The target is a Brix domain-containing protein from Methanobrevibacter sp.

Target sequence: MLISTSRKPSQKTRKFCKTLARTTDSTSVNRGKMNMRELLLKALELDEFNLAIVNEIKGNPSKITFYSNKGEILLVILISASVESETLNMALSQLKIVSEVEKLNVLSEILDIELVDKAEDNCIFISSSDDLVAKINFFNKFGEKNKFQINVKKILEVAHD

Starting minibinder sequence: LSKNMTYFELLDFYEDLVDRAIDILEAAAGDESDDEVREKAFEIYEEIYREFREAEREWERAQ

Co-folded model of the target and the binder:
């Protein structure tokens, strides 16, 4: 997946995108002056099929929109995230997704990462929470939880087949 | 002969609209907390998304 931002992103949003790329086997690029067509063409140039755009509120990442390579909206989520410096220690070619939130199972297709019932390490873990629609945690190849966490506050839409 | 806005121009228009709306909200925020601003921004995100979907359907009908 190619990851980019709205224009003039904060350093925190840039760091979020870099960390997201390194936890999902994705590529982050600076938005610059590129429009949506140019971004989708950049994704094809880099052999990425899907595009994610991160918007911010007061310099904090707050929305992710996932697009197909044709510009179709696949998923829209409203978020908050922890963004701290850490060594991630993830084996990107061997990532799995474990999900307790069915509406977010589509992330397996968007990221091209296998959805499995259980994983003890090296996985993206999507769990339910009382105050949130979901939490997304990232477990390293040693089974340790990274500090990087995405809180999903709302799902605006999930594309249907 | 529809030679109007392409689908990608529609996407760009709504991407820019949401960014502008959030910039205005943030500039107009006085004593509001970051949480209050975020909640209003989420309402803006939802409203503009619904407007986009309606505009997308109208665009499809015009093709």
């Amino acid at each position: 997946m190619l990851i980019s931002t709205s224009r003039k992103p904060s350093q925190k949003t840039r760091k979020f995108c870099k960390t997201l790329a390194r936890t999902t086997d994705s590529t982050s690029v600076n938005r610059g002056k590129m429009n949506m067509r140019e971004l989708l063409l950049k994704a094809l140039e880099l052999d990425e099929f899907n595009l994610a755009i991160v918007n911010e509120i007061k310099g904090n990442p707050s929305k992710i929109t996932f697009y197909s390579n044709k510009g179709e909206i696949l998923l829209v989520i409203l978020i908050s995230a922890s963004v701290e410096s850490e060594t991630l220690n993830m084996a990107l070619s061997q990532l799995k997704i474990v999900s307790e939130v069915e509406k977010l199972n589509v992330l397996s297709e968007i990221l091209d990462i296998e959805l499995v019932d259980k994983a003890e390490d090296n996985c993206i873990f999507i769990s339910s929470s009382d105050d949130l629609v979901a939490k997304i945690n990232f477990f390293n190849k040693f089974g340790e939880k990274n500090k990087f966490q995405i809180n999903v506050k709302k799902i605006l839409e999930v594309a249907h087949d | 002969l529809s030679k109007n806005m392409t689908y990608f121009e529609l996407l760009d228009f709504y991407e820019d609209l949401v960014d502008r709306a959030i910039d205005i909200l943030e500039a107009a925020a006085g004593d509001e907390s970051d949480d209050e601003v975020r909640e209003k921004a989420f309402e803006i995100y939802e409203e503009i998304y619904r407007e986009f979907r309606e505009a997308e359907r109208e665009w499809e009908r015009a093709q």

All structures here are computed, and each change in binding reflects how a structure prediction model rates that variant's interface, with nothing measured.

## A hydroxyl at position 8

What does F8->Y do in the binder's first helix? It is predicted to boost binding over the starting design. Both rings rest against the target's R37 and L40, so the contacts don't explain the gain, though a hydroxyl may suit a spot beside a charged arginine. This design becomes the reference, the best so far and the base for further substitutions.

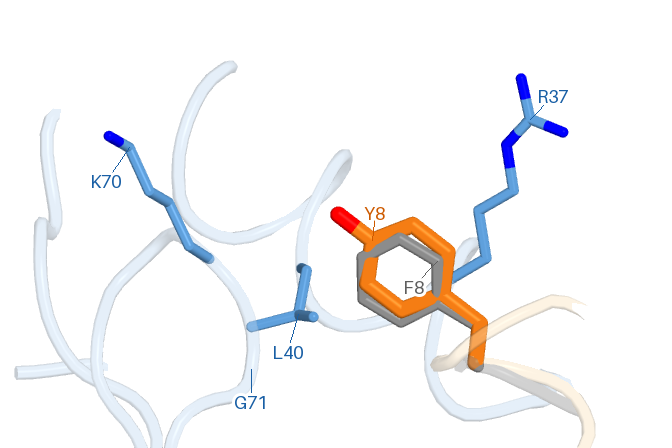
F8->Y near the target's R37, L40, K70 and G71, with the old side chain in gray, the new one in orange and target residues in blue. Dashes in these pictures mark polar contacts in a single prediction; the description keeps to bonds found in a majority of the models.

## A longer acid at position 12

Can the first helix take D12->E? Predicted binding drops sharply, and the model cannot place the binder with confidence. The aspartate touches the target's M36 and hydrogen-bonds to its backbone. Glutamate keeps the charge but adds a carbon, which probably spoils that close fit. D12 stays.

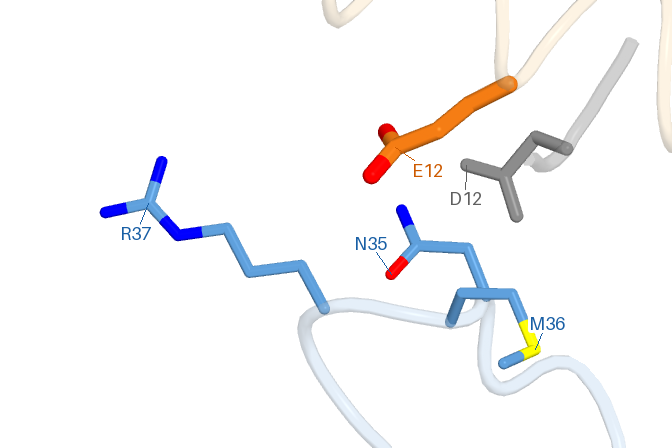
D12->E laid onto the reference's pose, with the target's N35, M36 and R37.

## A shorter acid at position 15

And E15->D, one turn along the helix? This substitution is predicted to boost binding. The aspartate keeps the glutamate's salt bridge to the target's R31 and adds contact with M36. The shorter side chain may let the helix settle more snugly while still pairing the charges. The reference now carries Y8 and D15.

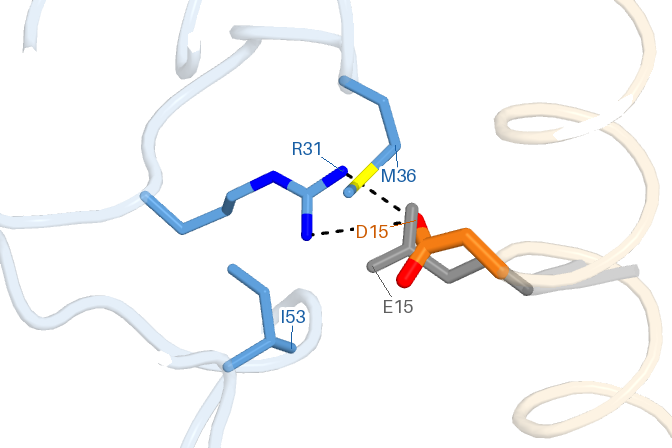
E15->D with the target's R31, M36 and I53.

## Revisiting position 8

With D15 in place, what comes of Y8->F? Predicted binding is essentially unchanged. Either ring lies against the target's R37 and L40, so the hydroxyl's earlier advantage is not evident in this background. The reference keeps Y8.

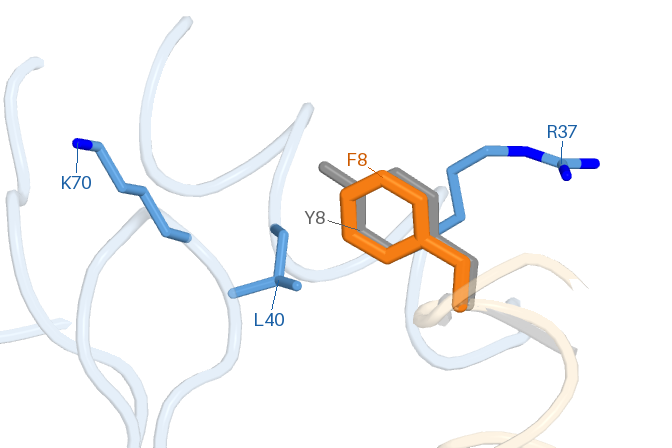
Y8->F with the target's R37, L40 and K70.

## Lysine at position 57

Does R57->K, late in the binder's second helix, make a difference? The model predicts about the same binding. Neither side chain makes lasting contact with the target, so exchanging one positive charge for another has little to disturb. R57 is retained.

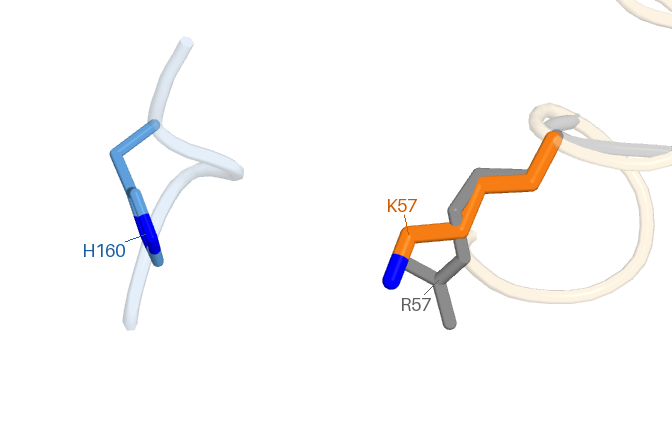
The binder's R57->K with the target's H160.

## An amide at position 49

How does Y49->Q fare in the second helix? It is predicted to diminish binding. The tyrosine spans the target's I73, V76, L156 and E157 and hydrogen-bonds to the backbone of E157, whereas glutamine reaches only L156. The binder's R53 gains contact with E157, but its Y45 loses contact with the target's S62 and a hydrogen bond to the E56 backbone. A flexible amide seems a poor stand-in for a ring here, and Y49 stays.

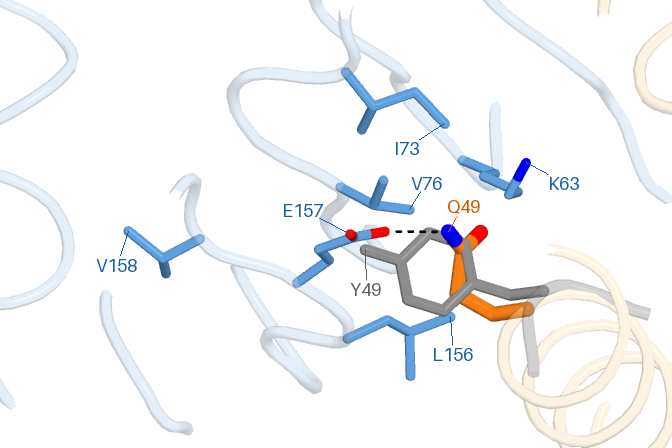
Y49->Q with the target's K63, I73, V76, L156, E157 and V158.

## A charge at position 8

What happens with Y8->R? A steep loss of binding is predicted, and no reliable arrangement of the complex emerges. Tyrosine and phenylalanine both offer a flat surface to the target's R37 and L40. Arginine removes the ring and would bring a positive charge near R37, either of which could be responsible. The reference is unchanged.

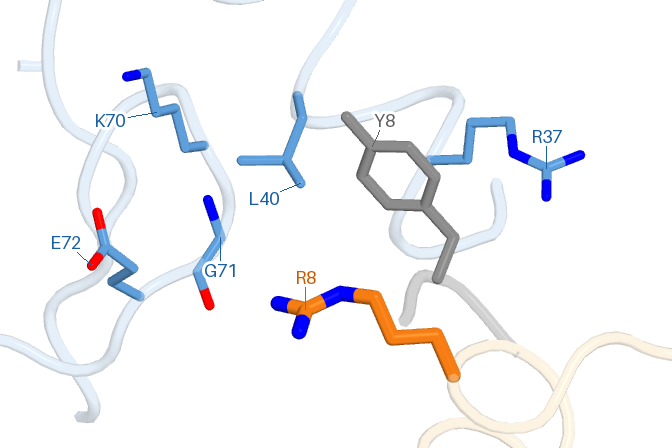
Y8->R laid onto the reference's pose, with the target's R37, L40, K70, G71 and E72.

## Leucine at position 45

Can the second helix accommodate Y45->L? This is predicted to diminish binding greatly. The tyrosine touches the target's N55, I57, S62, K63 and L78 and hydrogen-bonds to the backbone of E56. Leucine holds no consistent contact, and the binder's D34 also loses its salt bridge to the target's K58. Being hydrophobic is apparently not enough at a site that uses both a ring's reach and a polar tip. Y45 remains.

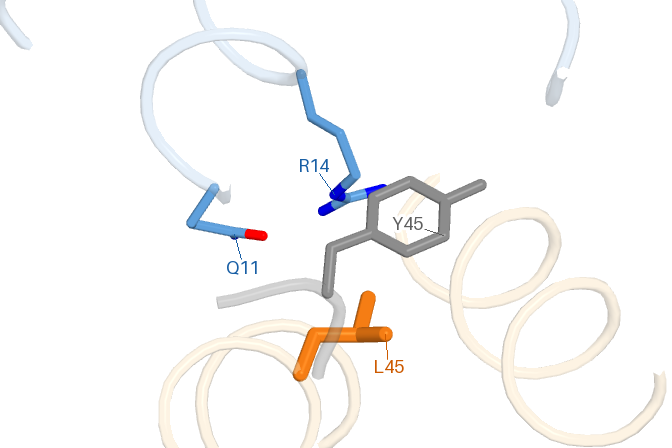
Y45->L, with the old binder laid onto the new pose, and the target's Q11 and R14.

## Reversing the charge at position 26

What about E26->K, toward the end of the first helix? Predicted binding falls a long way. The glutamate lies along the target's K58 and hydrogen-bonds to its backbone, while the lysine only grazes it. The binder's D34 gains some packing with K58, and its Y45 loses the target's S62. Lysine cannot accept a hydrogen bond as a carboxylate does, and K58 probably repels it. E26 is kept.

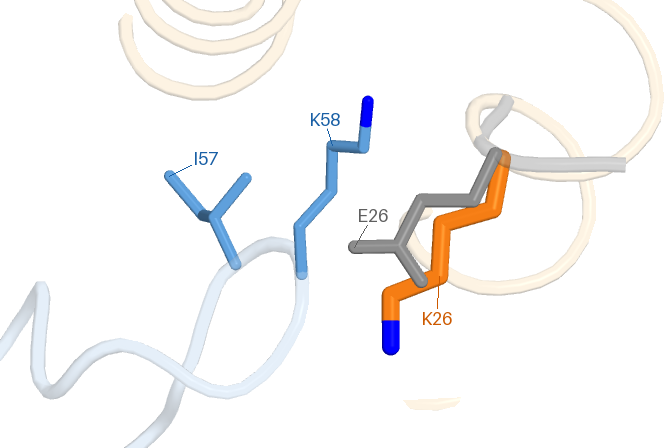
E26->K with the target's I57 and K58.

## A double ring at position 11

How does the first helix respond to L11->W? The substitution is predicted to diminish binding severely. Leucine fits against the target's M36, Y67 and G71, and tryptophan keeps the first two. The binder's Y7 also loses its packing with G71, D15 its contact with M36, and D19 its hydrogen bond to the target's N55. The bulky ring likely displaces the helix, and new bonds from the binder's Y49 and R53 to the target's E157 do not compensate. L11 stays.

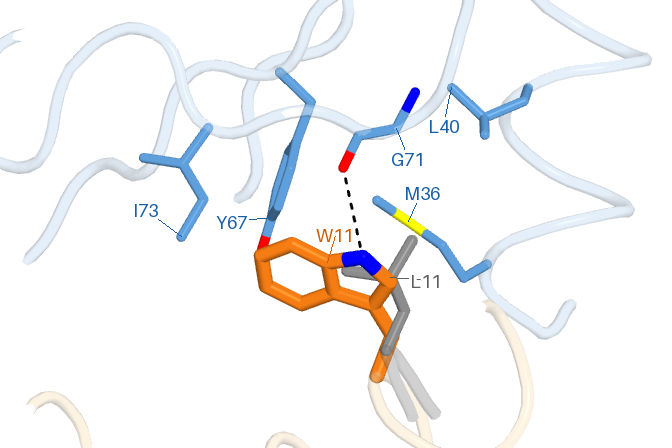
L11->W with the target's M36, L40, Y67, G71 and I73.

## Serine at position 57

Does the binder notice R57->S? Predicted binding holds roughly level. Serine, like arginine and lysine, forms no stable contact with the target, suggesting that neither length nor charge matters much here. The reference keeps R57.

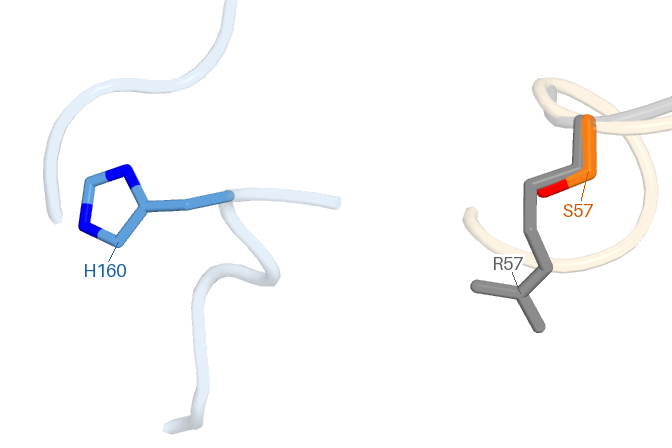
The binder's R57->S with the target's H160.

## A ring at position 12

Where does D12->F lead? It is predicted to diminish binding heavily. The aspartate touches the target's N35 and M36 and hydrogen-bonds to the M36 backbone. Phenylalanine, with no polar group, retains only the N35 contact. Together with the glutamate design, this suggests a need for a side chain that is both short and able to accept a hydrogen bond. D12 is retained.

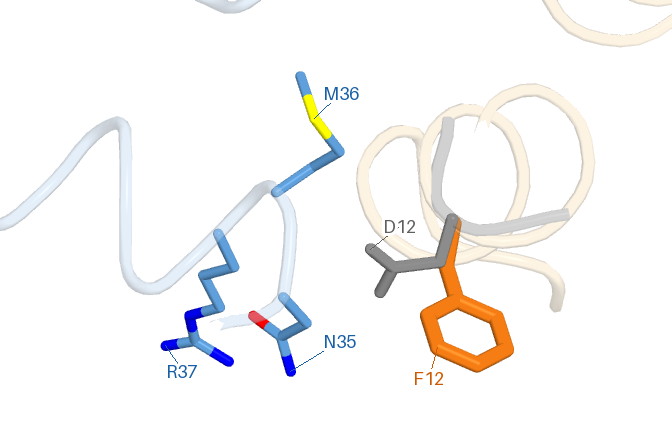
D12->F with the target's N35, M36 and R37.

## Methionine at position 18

What is the effect of V18->M in the first helix? The model predicts much weaker binding. Valine just brushes the target's N55 and K63, methionine brushes only K63, and the binder's Y45 loses contact with the target's S62. These small changes don't account for so large a drop, though the longer side chain may crowd its neighbors. V18 stays.

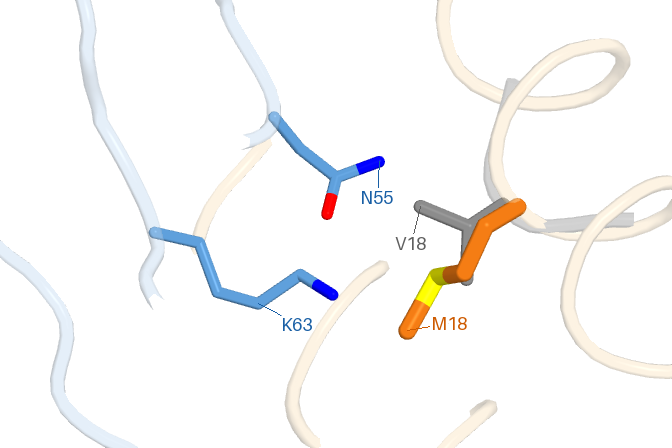
V18->M with the target's N55 and K63.

## Histidine at position 49

How does Y49->H compare? Binding is predicted to stay about the same. Histidine gives up the tyrosine's contacts with the target's I73 and V76, but still touches L156 and E157 and hydrogen-bonds to the latter. The binder's R53 gains a salt bridge to E157, while its L11 loses the target's Y67. Since glutamine also loses I73 and V76 and is predicted to bind less well, a ring that engages E157 may be what counts. The reference keeps Y49.

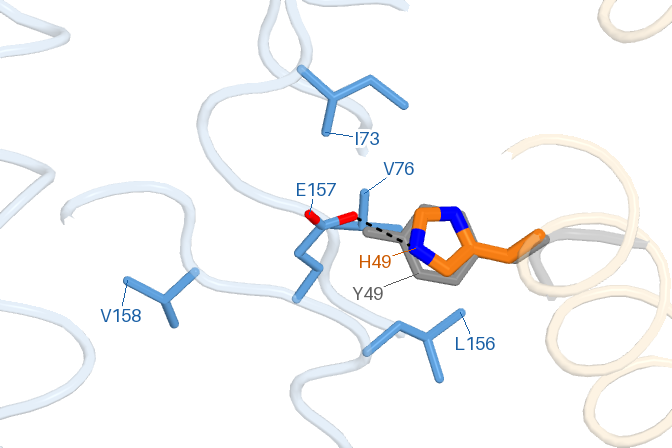
Y49->H with the target's I73, V76, L156, E157 and V158.

## Valine at position 41

What follows from A41->V in the second helix? A large decline in binding is predicted. Both residues touch the target's I57, and the only contact lost is between the binder's Y45 and the target's S62. That leaves the size of the effect unexplained, but a branched side chain may be too wide where a methyl group already reaches the target. A41 remains.

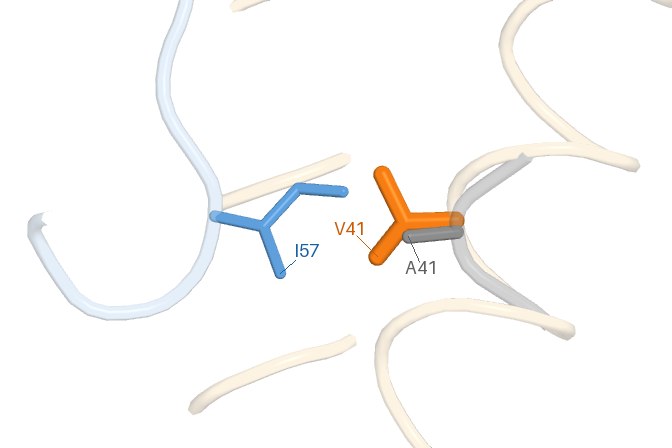
A41->V with the target's I57.

## Reversing the charge at position 53

What does the binder's R53->E do? It is predicted to diminish binding dramatically. The arginine, in the second helix, hydrogen-bonds to the backbone of the target's V158, which glutamate scarcely reaches. The substitution removes a hydrogen-bond donor and probably adds repulsion from the target's neighboring E157. R53 is kept.

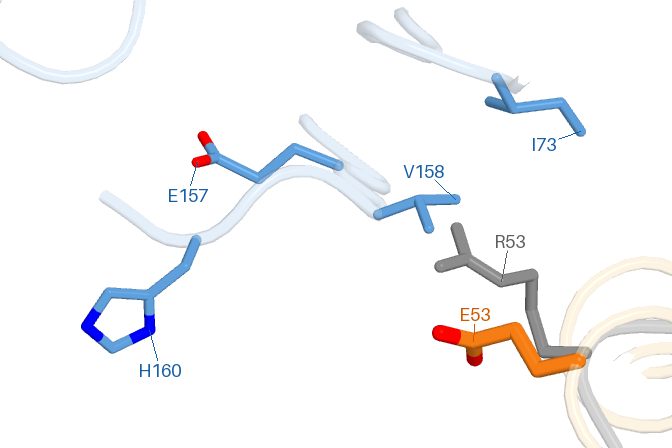
The binder's R53->E with the target's I73, E157, V158 and H160.

## What this target wants

The best design overall combines F8->Y and E15->D. It has a confidently modelled interface and is predicted to bind far better than the starting design.

Final sequence: LSKNMTYYELLDFYDDLVDRAIDILEAAAGDESDDEVREKAFEIYEEIYREFREAEREWERAQ

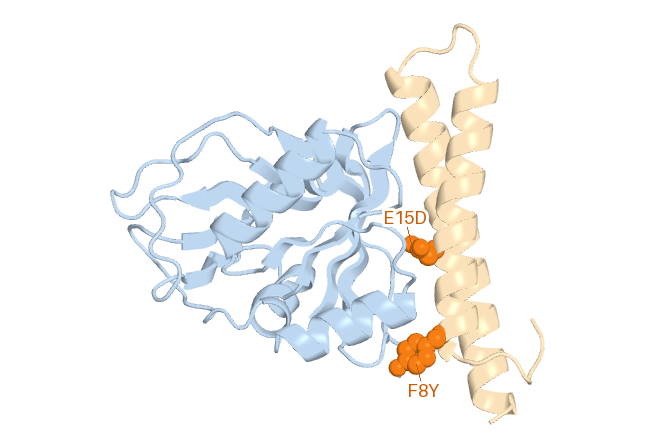
The whole final complex, with the target in pale blue, the binder in pale orange and the side chains that differ from the start as orange spheres.

On the binder's first helix, the predictions favor an aromatic ring at position 8 against the target's R37 and L40, and leucine at 11 beside M36, Y67 and G71. Acids matter, and so does their length: aspartate at 12 for the target's M36 backbone, aspartate at 15 for R31, and glutamate at 26 for K58.

On the second helix, they favor tyrosine at 45, spread across the target's surface around I57, K63 and L78. Position 49 suits a ring that can hydrogen-bond, either tyrosine or histidine, near the target's L156 and E157. Arginine at 53 reaches the V158 backbone, while binder position 57 accepts arginine, lysine or serine.

The predictions argue against extra bulk at binder positions 11, 12, 18 and 41, and against giving up the rings at 8, 45 and 49. They also disfavor a positive charge facing the target's R37 or K58, and a negative one beside its E157.